# Reading mutations in a minibinder against adenylylsulfate kinase

Target, adenylylsulfate kinase from Pseudomonas sp. HAR-UPW-AIA-41: MVIWLIGLSGAGKTTIGKCVHREWKKHEPNTVLVDGDEIRELFSLNQEDSDYSLDGRRKNAERIKHLCAWLDRQGVNVVCNILLLFGDVSDWNRENLSGYLEVYISTPLNVVKKRDSKGLYSAAEKGEMKNVVGIDIPFPPPAHPDLTIDNSDSNPEHELVAKQILSRVKGHAA

Starting binder, 66 residues: QDEAEEFFRRQFRRTLREMEKEIEKGLKSSDPEERKKALEDMEIFELAARVFEKYMKEYEEEQKEQ

The predicted pose of the binder on its target:
């Protein structure tokens, strides 16, 4: 079973993803977390501006897709945190994975820019950083998410959100 | 719980070793398509191995805090 958490940088994917992984693992130890930023770090895909271009982002999305598919074929559950721009990757997942739950973390751009927890958006607006999604690369919302989570509030109950997400997994104990 | 998690760790490690062996066979194949697939599988293997290394480090840190 694979759960993809999709959203802008700063939307809350990492925090929610860690909570989902922790809650899921309590009942199914065969569960791992795949984080897009960690994959970039492990493969040194965070060194150049081109690593974050549309072409670089597609290559990374394909790697993560194939990793998740391999894990799924081994009977391993996956929580995947990704900024996904490519609907054909979502379509492939639905057709090829044993179970796929697509969760859109719908934190609006103005909210993530105000949070700016990594300094990403202010650096992009000053011209100090390129290929920032929501600034110089458009972010189309996912066309057909299985669940949409509004994480725009200042008091997030991430563990409750994780339980809400896991309630959509067939056979998961509530 | 600890027994189920230990079983998972052993099975994951075994599965990685099996994938590595299949990649090695594919790289030596006379069929160019099998060699191409083995090269693509090498990238997935490297990612999976790093995911497992991280899992093991987090597990070991949790045991120390226990």
């Amino acid at each position: 079973m694979v759960i993809w958490l999709i959203g802008l940088s700063g939307a809350g994917k990492t925090t929610i993803g860690k909570c989902v992984h922790r809650e899921w693992k309590k009942h199914e130890p065969n569960t791992v977390l795949v984080d897009g930023d960690e994959i970039r770090e492990l493969f040194s895909l965070n060194q150049e501006d081109s690593d974050y271009s549309l072409d670089g982002r597609r290559k990374n999305a394909e790697r993560i897709k194939h990793l998740c598919a391999w894990l799924d074929r081994q009977g391993v559950n996956v929580v995947c945190n990704i900024l996904l721009l490519f609907g054909d990757v979502s379509d492939w997942n639905r057709e090829n994975l044993s179970g796929y739950l697509e969760v859109y973390i719908s934190t609006p751009l103005n909210v993530v820019k105000k949070r700016d927890s990594k300094g990403l958006y202010s650096a992009a607006e000053k011209g100090e950083m390129k290929n920032v999604v929501g600034i110089d690369i458009p972010f189309p919302p996912p066309a057909h998410p299985d669940l949409t989570i509004d994480n725009s509030d200042s008091n997030p109950e991430h563990e409750l959100v994780a339980k809400q997400i896991l309630s959509r997994v067939k056979g998961h104990a509530a | 719980q600890d027994e189920a998690e230990e079983f998972f760790r052993r099975q994951f490690r075994r599965t990685l070793r099996e994938m590595e062996k299949e990649i090695e066979k594919g790289l030596k194949s006379s069929d160019p398509e099998e060699r191409k697939k083995a090269l693509e599988d090498m990238e997935i293997f490297e990612l999976a191995a790093r995911v497992f290394e991280k899992y093991m480090k987090e597990y070991e840190e949790e045991q120390k805090e226990q």

The site on the target includes a nonpolar surface formed by I39, L42, F43, L67, W70 and L71, continuing across P29, V32 and V76. Its charged residues include K25, E38 and R63. The binder meets it with two helices.

All structures and outcomes here come from computation, and none from experiment. Each step mutates the running best, which at first is the starting design.

## Step 1: L16E and V51I

Binder L16, in helix 1, grazes target W70, while V51, in helix 2, rests on target V32. Judge this variant: does predicted binding drop?

Result: Yes, it drops sharply, and no reliable pose emerges. A charge beside W70 or crowding near V32 could be responsible. The starting design stays.

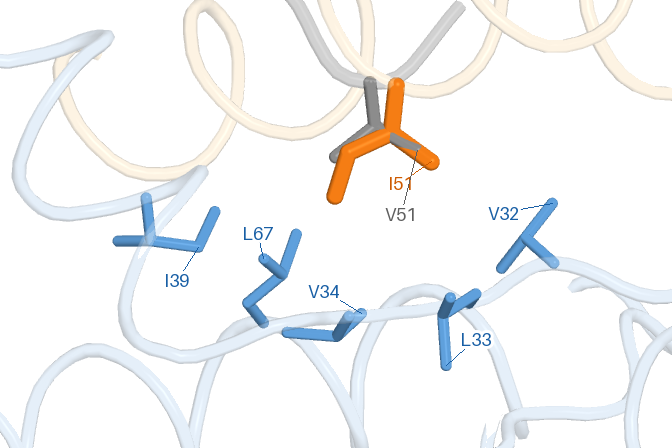
V51I near target V32, I39 and L67, with the old side chain gray, the new one orange and target residues blue. Throughout, dashed lines are the polar contacts of just the one model drawn; some don't hold up in repeat predictions, and the text doesn't count them.

## Step 2: M19L and E46K

Binder M19, in helix 1, lies against target W70, and E46, in helix 2, against target F43. Would this variant be expected to bind less well than the running best?

Result: No, it is predicted to bind better, and both mutations carry forward. L19 keeps the W70 contact, while K46 meets target L42. Leucine may fit the ring more neatly, or lysine's long chain may suit L42; their effects cannot be separated.

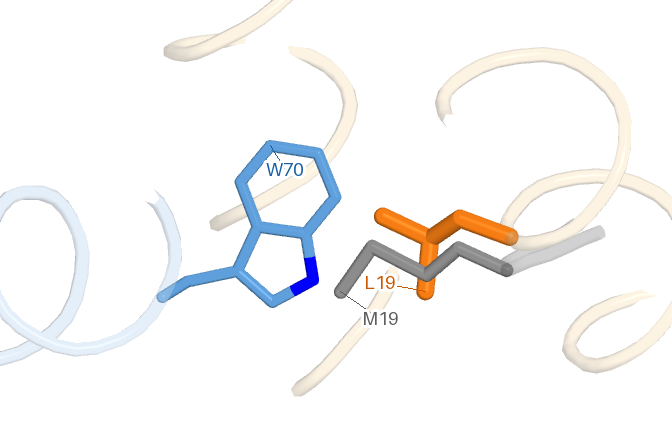
M19L beside target W70.

## Step 3: E43K and E62A

In binder helix 2, E43 touches target F43 and forms a salt bridge with target R63, while E62 pairs with target K25. How would modelled binding shift with these mutations?

Result: It would likely weaken greatly. K43 still touches F43 but puts a positive charge against R63, and A62 has no lasting contact. Binder L16 gains target W70, but binder F8 loses target P29 and V32. Repulsion and lost salt bridges probably unsettle the interface.

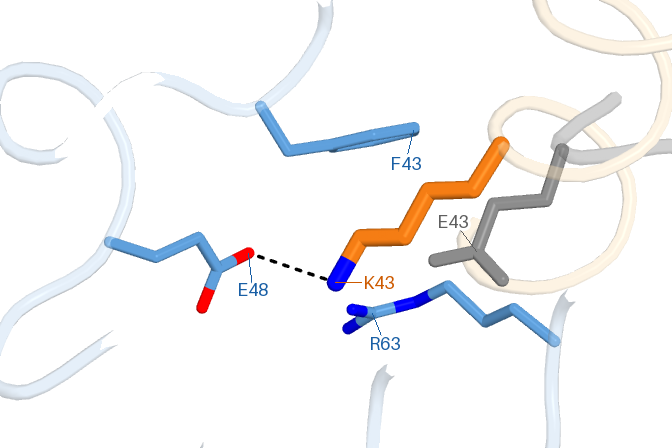
E43K with target F43, E48 and R63.

## Step 4: Q1A and L47T

Q1, at the binder's tip, brushes target K25 and K26. L47, in helix 2, nestles among target I39, F43 and L67. Does this variant enhance predicted binding?

Result: No, it greatly reduces it, leaving no dependable pose. Threonine's hydroxyl in a nonpolar patch seems a likelier cause than losing the peripheral glutamine.

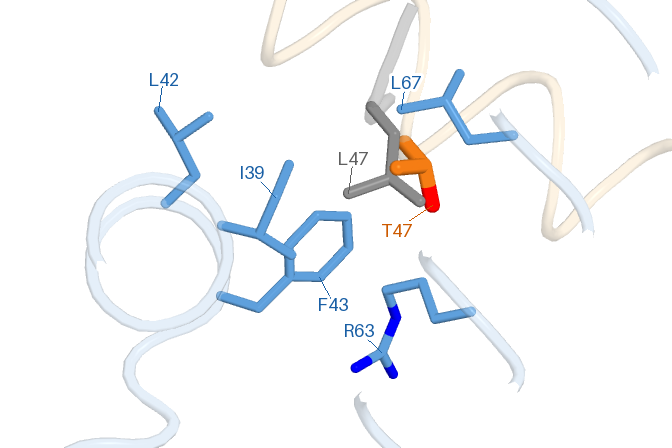
L47T among target I39, F43 and L67.

## Step 5: A48P

Binder A48, within helix 2, sits against target W70. Judge the A48P variant: does computed binding drop?

Result: Yes, it drops steeply, and the binder cannot be placed with confidence. Proline lacks the backbone hydrogen that a helix needs, so it probably distorts this stretch.

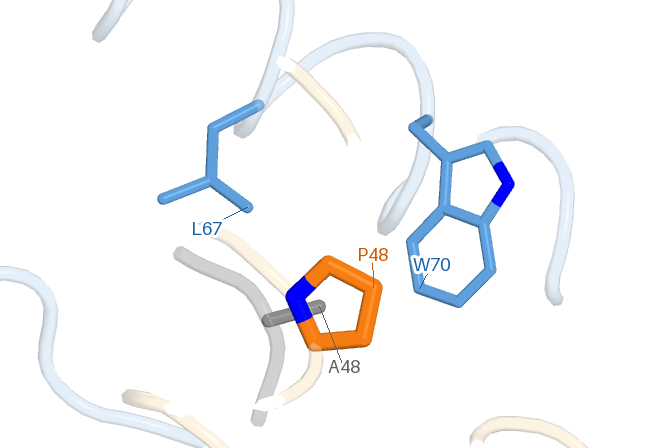
A48P laid onto the earlier pose, near target L67 and W70.

## Step 6: I44M and L47N

In binder helix 2, I44 touches target W70, and L47 contacts target I39, F43 and L67. Would this variant be predicted to bind less well than the running best?

Result: Yes, far less well, with no settled pose. Asparagine is polar and a poor helix former, which may explain the loss, though methionine could contribute.

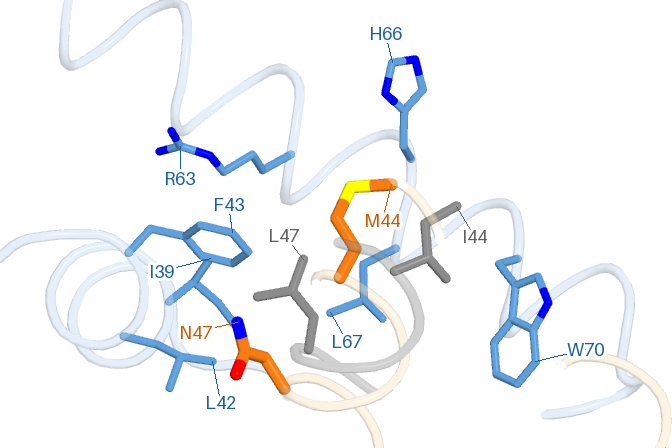
L47N and I44M laid onto the earlier pose, near target F43, L67 and W70.

## Step 7: L19I and Y55P

Binder L19 leans on target W70, and Y55, in helix 2, on target K25. How would predicted binding shift if the binder took on both mutations?

Result: It would likely weaken severely, and no trustworthy pose remains. Proline disrupting the helix is the main suspect, although isoleucine's effect is not isolated.

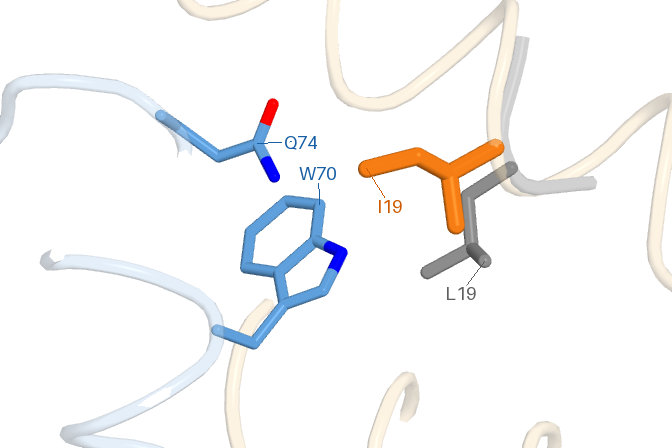
L19I laid onto the earlier pose, beside target W70 and Q74.

## Step 8: F8G and F12W

In binder helix 1, F8 fits against target P29, N30, V32 and V76, and F12 against target L71 and V76. Does this variant enhance modelled binding?

Result: No, it reduces it heavily, and the binder's placement becomes uncertain. Glycine removes a well-packed ring and may loosen the helix, while tryptophan may be too bulky.

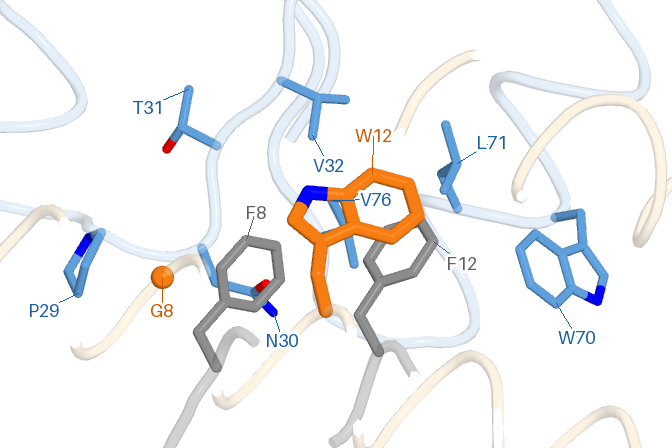
F12W and F8G with target P29, V32, L71 and V76.

## Step 9: F8N

Here binder F8, whose ring covers target P29, N30, V32 and V76, changes alone. Judge the F8N variant: does predicted binding drop?

Result: Yes, it drops a long way, with no reliable pose. This isolates position 8 as important, presumably because a small polar amide cannot replace the ring's nonpolar packing.

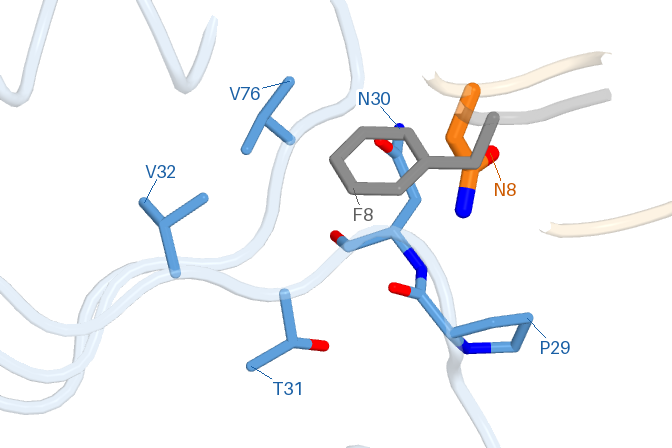
F8N with target P29, N30, V32 and V76.

## Step 10: E5D

Binder E5, in helix 1, forms a salt bridge with target K25 and touches target P29. Would E5D be expected to bind less well than the running best?

Result: Yes, less well. D5 loses the bridge and only skims P29. The charge is unchanged, so aspartate's shorter reach is a likely cause.

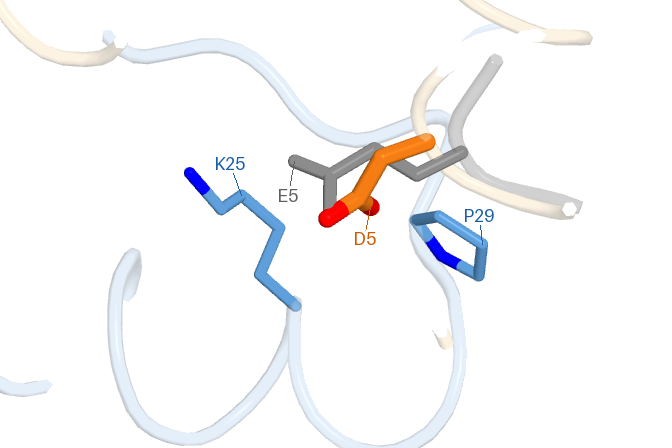
E5D beside target K25 and P29.

## Step 11: F8L and E43D

Binder F8 occupies the patch around target V32 and V76, while E43 touches target F43 and pairs with target R63. How would computed binding shift with these mutations?

Result: It would likely weaken sharply, and no convincing pose is found. Both mutations preserve chemical character, which suggests that shape or reach matters at one position or both.

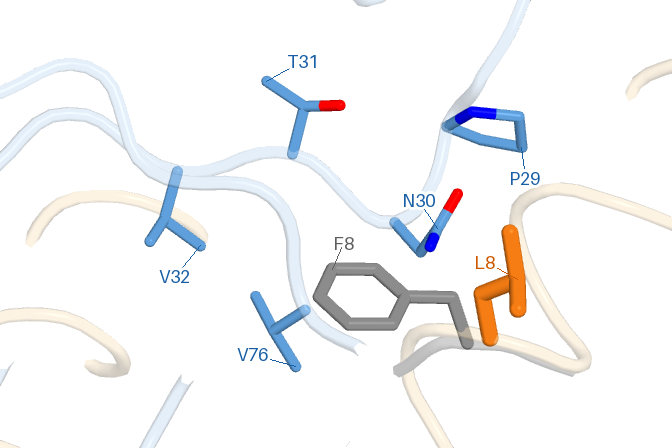
F8L laid onto the earlier pose, near target P29, V32 and V76.

## Step 12: E43Y and L47K

Binder E43 bridges to target R63, and L47, a helical turn away, meets target I39, F43 and L67. Does this variant enhance predicted binding?

Result: No, it reduces it greatly, leaving the pose unresolved. Removing R63's partner and pushing a positive charge into the neighboring nonpolar patch could each be costly.

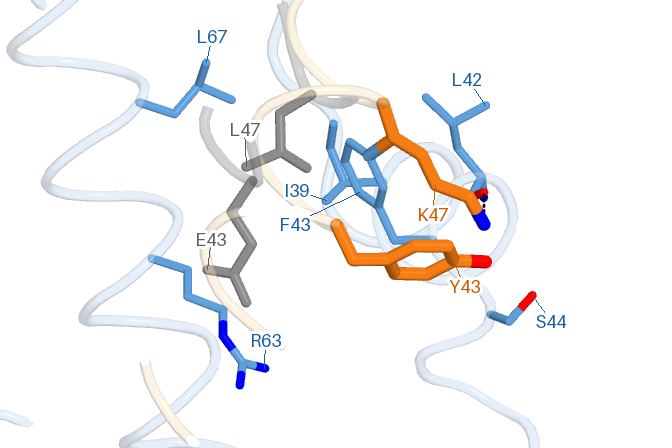
L47K and E43Y with target I39, F43, R63 and L67.

## Step 13: F8Y and F12L

Binder F8 and F12 share target V76, with F8 also reaching target P29, N30 and V32, and F12 target L71. Judge this variant: does modelled binding drop?

Result: Yes, it drops severely, without a dependable pose. Tyrosine's hydroxyl may fit poorly, or leucine may leave a gap over L71.

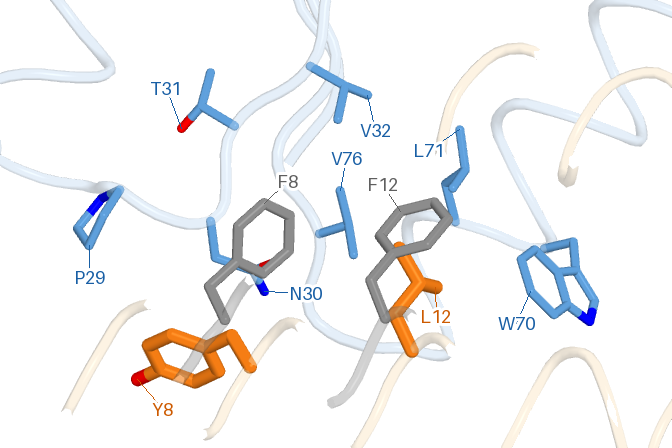
F8Y and F12L with target P29, V32, L71 and V76.

## Step 14: Y55F

Binder Y55 rests on target K25, and Y55F removes only its hydroxyl. Would this variant be predicted to bind less well than the running best?

Result: Yes, less well. F55 leaves K25 and makes only glancing contact with target P29 and T31. The hydroxyl may hold the ring in place through polar interactions.

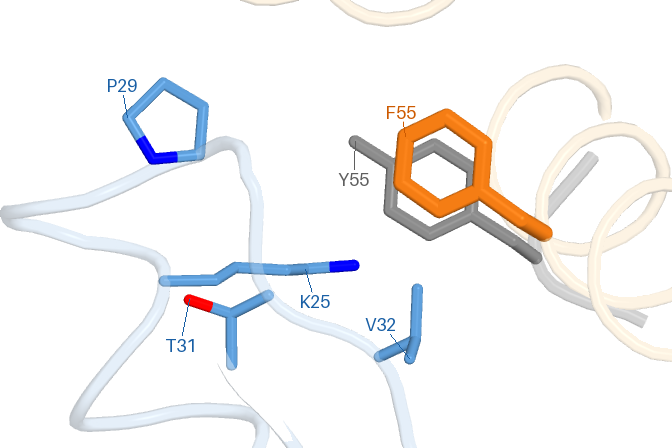
Y55F near target K25, P29 and T31.

## Step 15: L47P and E62R

Binder L47 sits among target I39, F43 and L67, and E62 forms a salt bridge with target K25. How would predicted binding shift with these mutations?

Result: It would likely weaken drastically, and no clear pose survives. Proline probably bends helix 2, and arginine may repel K25.

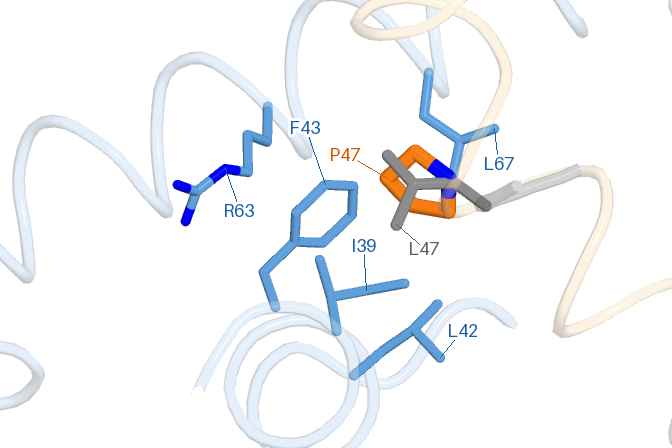
L47P laid onto the earlier pose, among target I39, F43 and L67.

## Step 16: R50F

Binder R50, in helix 2, lies against target L42. Does the R50F variant enhance computed binding?

Result: Yes, it enhances it, and R50F joins the running best. F50 keeps L42 and adds target E38 and I39, while binder E43 now also presses against target R63. The flat ring probably covers this largely nonpolar surface better than flexible, charged arginine.

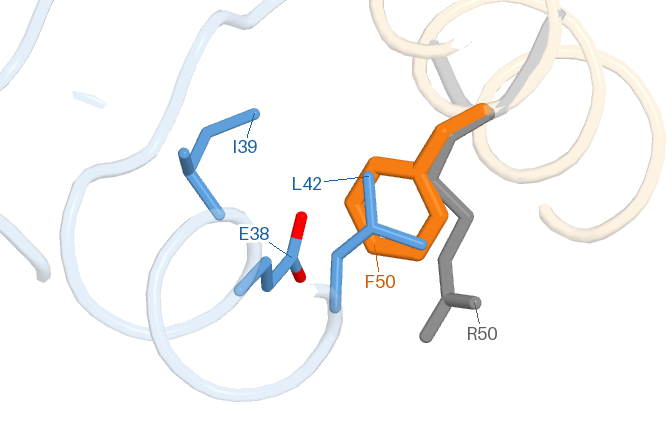
R50F with target E38, I39 and L42.

## Step 17: F8W and I44H

Binder F8 contacts target P29, N30, V32 and V76, while I44 contacts target H66 and W70. Judge this variant: does predicted binding drop?

Result: Yes, it drops steeply, and the binder has no reliable placement. Tryptophan may overfill its site, and histidine may be too polar beside W70.

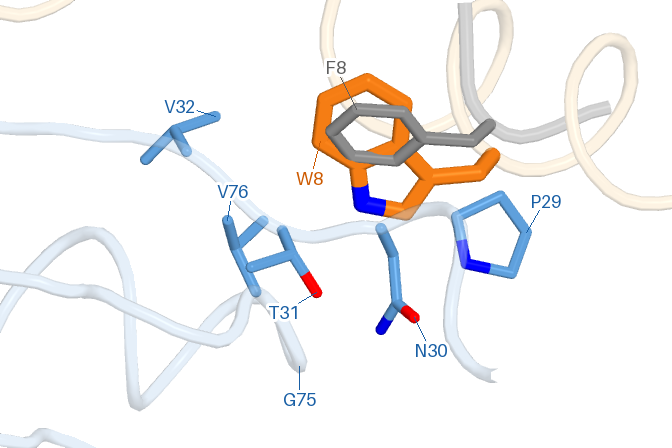
F8W near target P29, N30, V32 and V76.

## Step 18: T15A and L47A

Binder T15, in helix 1, touches target W70 and Q74. L47 now meets target I39, F43, R63 and L67. Would this variant be expected to bind less well than the running best?

Result: No, it is predicted to bind better, and both mutations carry forward. A15 keeps the same partners, A47 retains F43 and L67, and binder K46 gains contact with target F43 and a hydrogen bond to the backbone of target L42. Alanine is nonpolar and favors helices, a combination that the other replacements at 47 lack, and it may let the binder settle closer. Neither mutation can be credited alone.

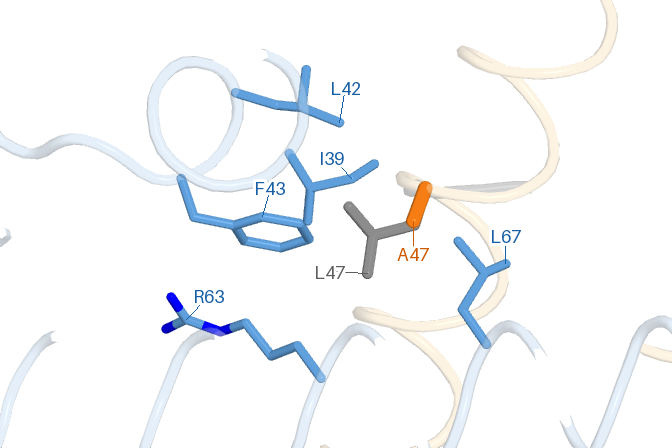
L47A among target I39, L42, F43 and L67.

## Step 19: A4K and I44V

Binder A4, in helix 1, scarcely reaches target P29, while I44 lies on target H66 and W70. How would modelled binding shift with these mutations?

Result: It would probably not shift much, so the running best stays. K4 rests on P29, V44 keeps its partners and adds target L67, and binder L16 meets target W70. These added contacts do not explain the unchanged outcome.

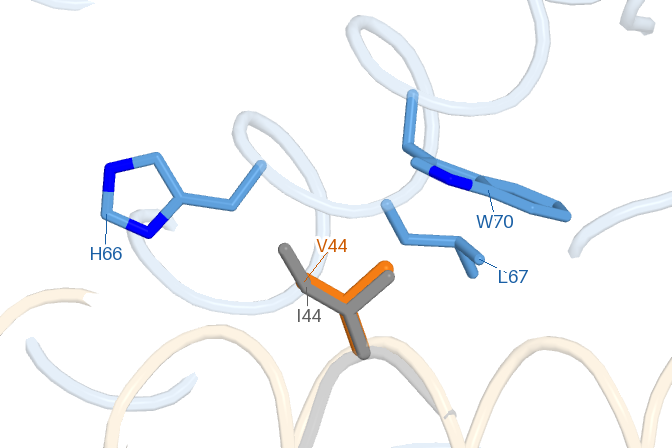
I44V with target H66, L67 and W70.

## The overall best

The best design carries T15A, M19L, E46K, L47A and R50F. It is predicted to bind far better than the start, with a confidently modelled interface.

Final sequence: QDEAEEFFRRQFRRALRELEKEIEKGLKSSDPEERKKALEDMEIFKAAAFVFEKYMKEYEEEQKEQ

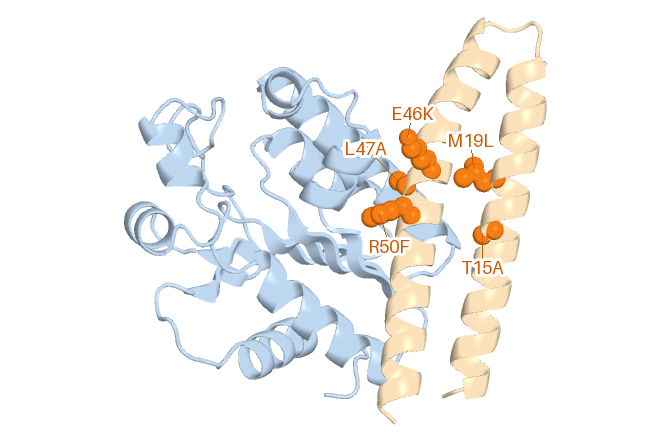
The final complex, with the target pale blue, the binder pale orange and side chains that differ from the start as orange spheres.

## What this target wants from a binder

The predictions favor a nonpolar face spanning both binder helices. On helix 1, they favor phenylalanine at 8, against target P29, V32 and V76. Every variant that replaces it fares far worse, though only F8N tests it alone. Binder F12 covers target L71, while A15, L19, I44 and A48 surround target W70, and valine appears tolerable at 44. On helix 2, the preference is for phenylalanine at 50, over target E38 and L42, and a nonpolar helix former at 47, with alanine doing well alongside A15.

Around this core, the models favor polar side chains with enough reach: binder E43 for target R63, K54 for target E38, and E5 and E62 near target K25. Binder K46 reaches the backbone of target L42, and Y55 forms a hydrogen bond to the backbone of target P29 in the final model.

The predictions argue against proline in helix 2, polar or charged residues at binder position 47, positive charges facing target R63 or K25, shortening binder E5, and removing the hydroxyl of binder Y55.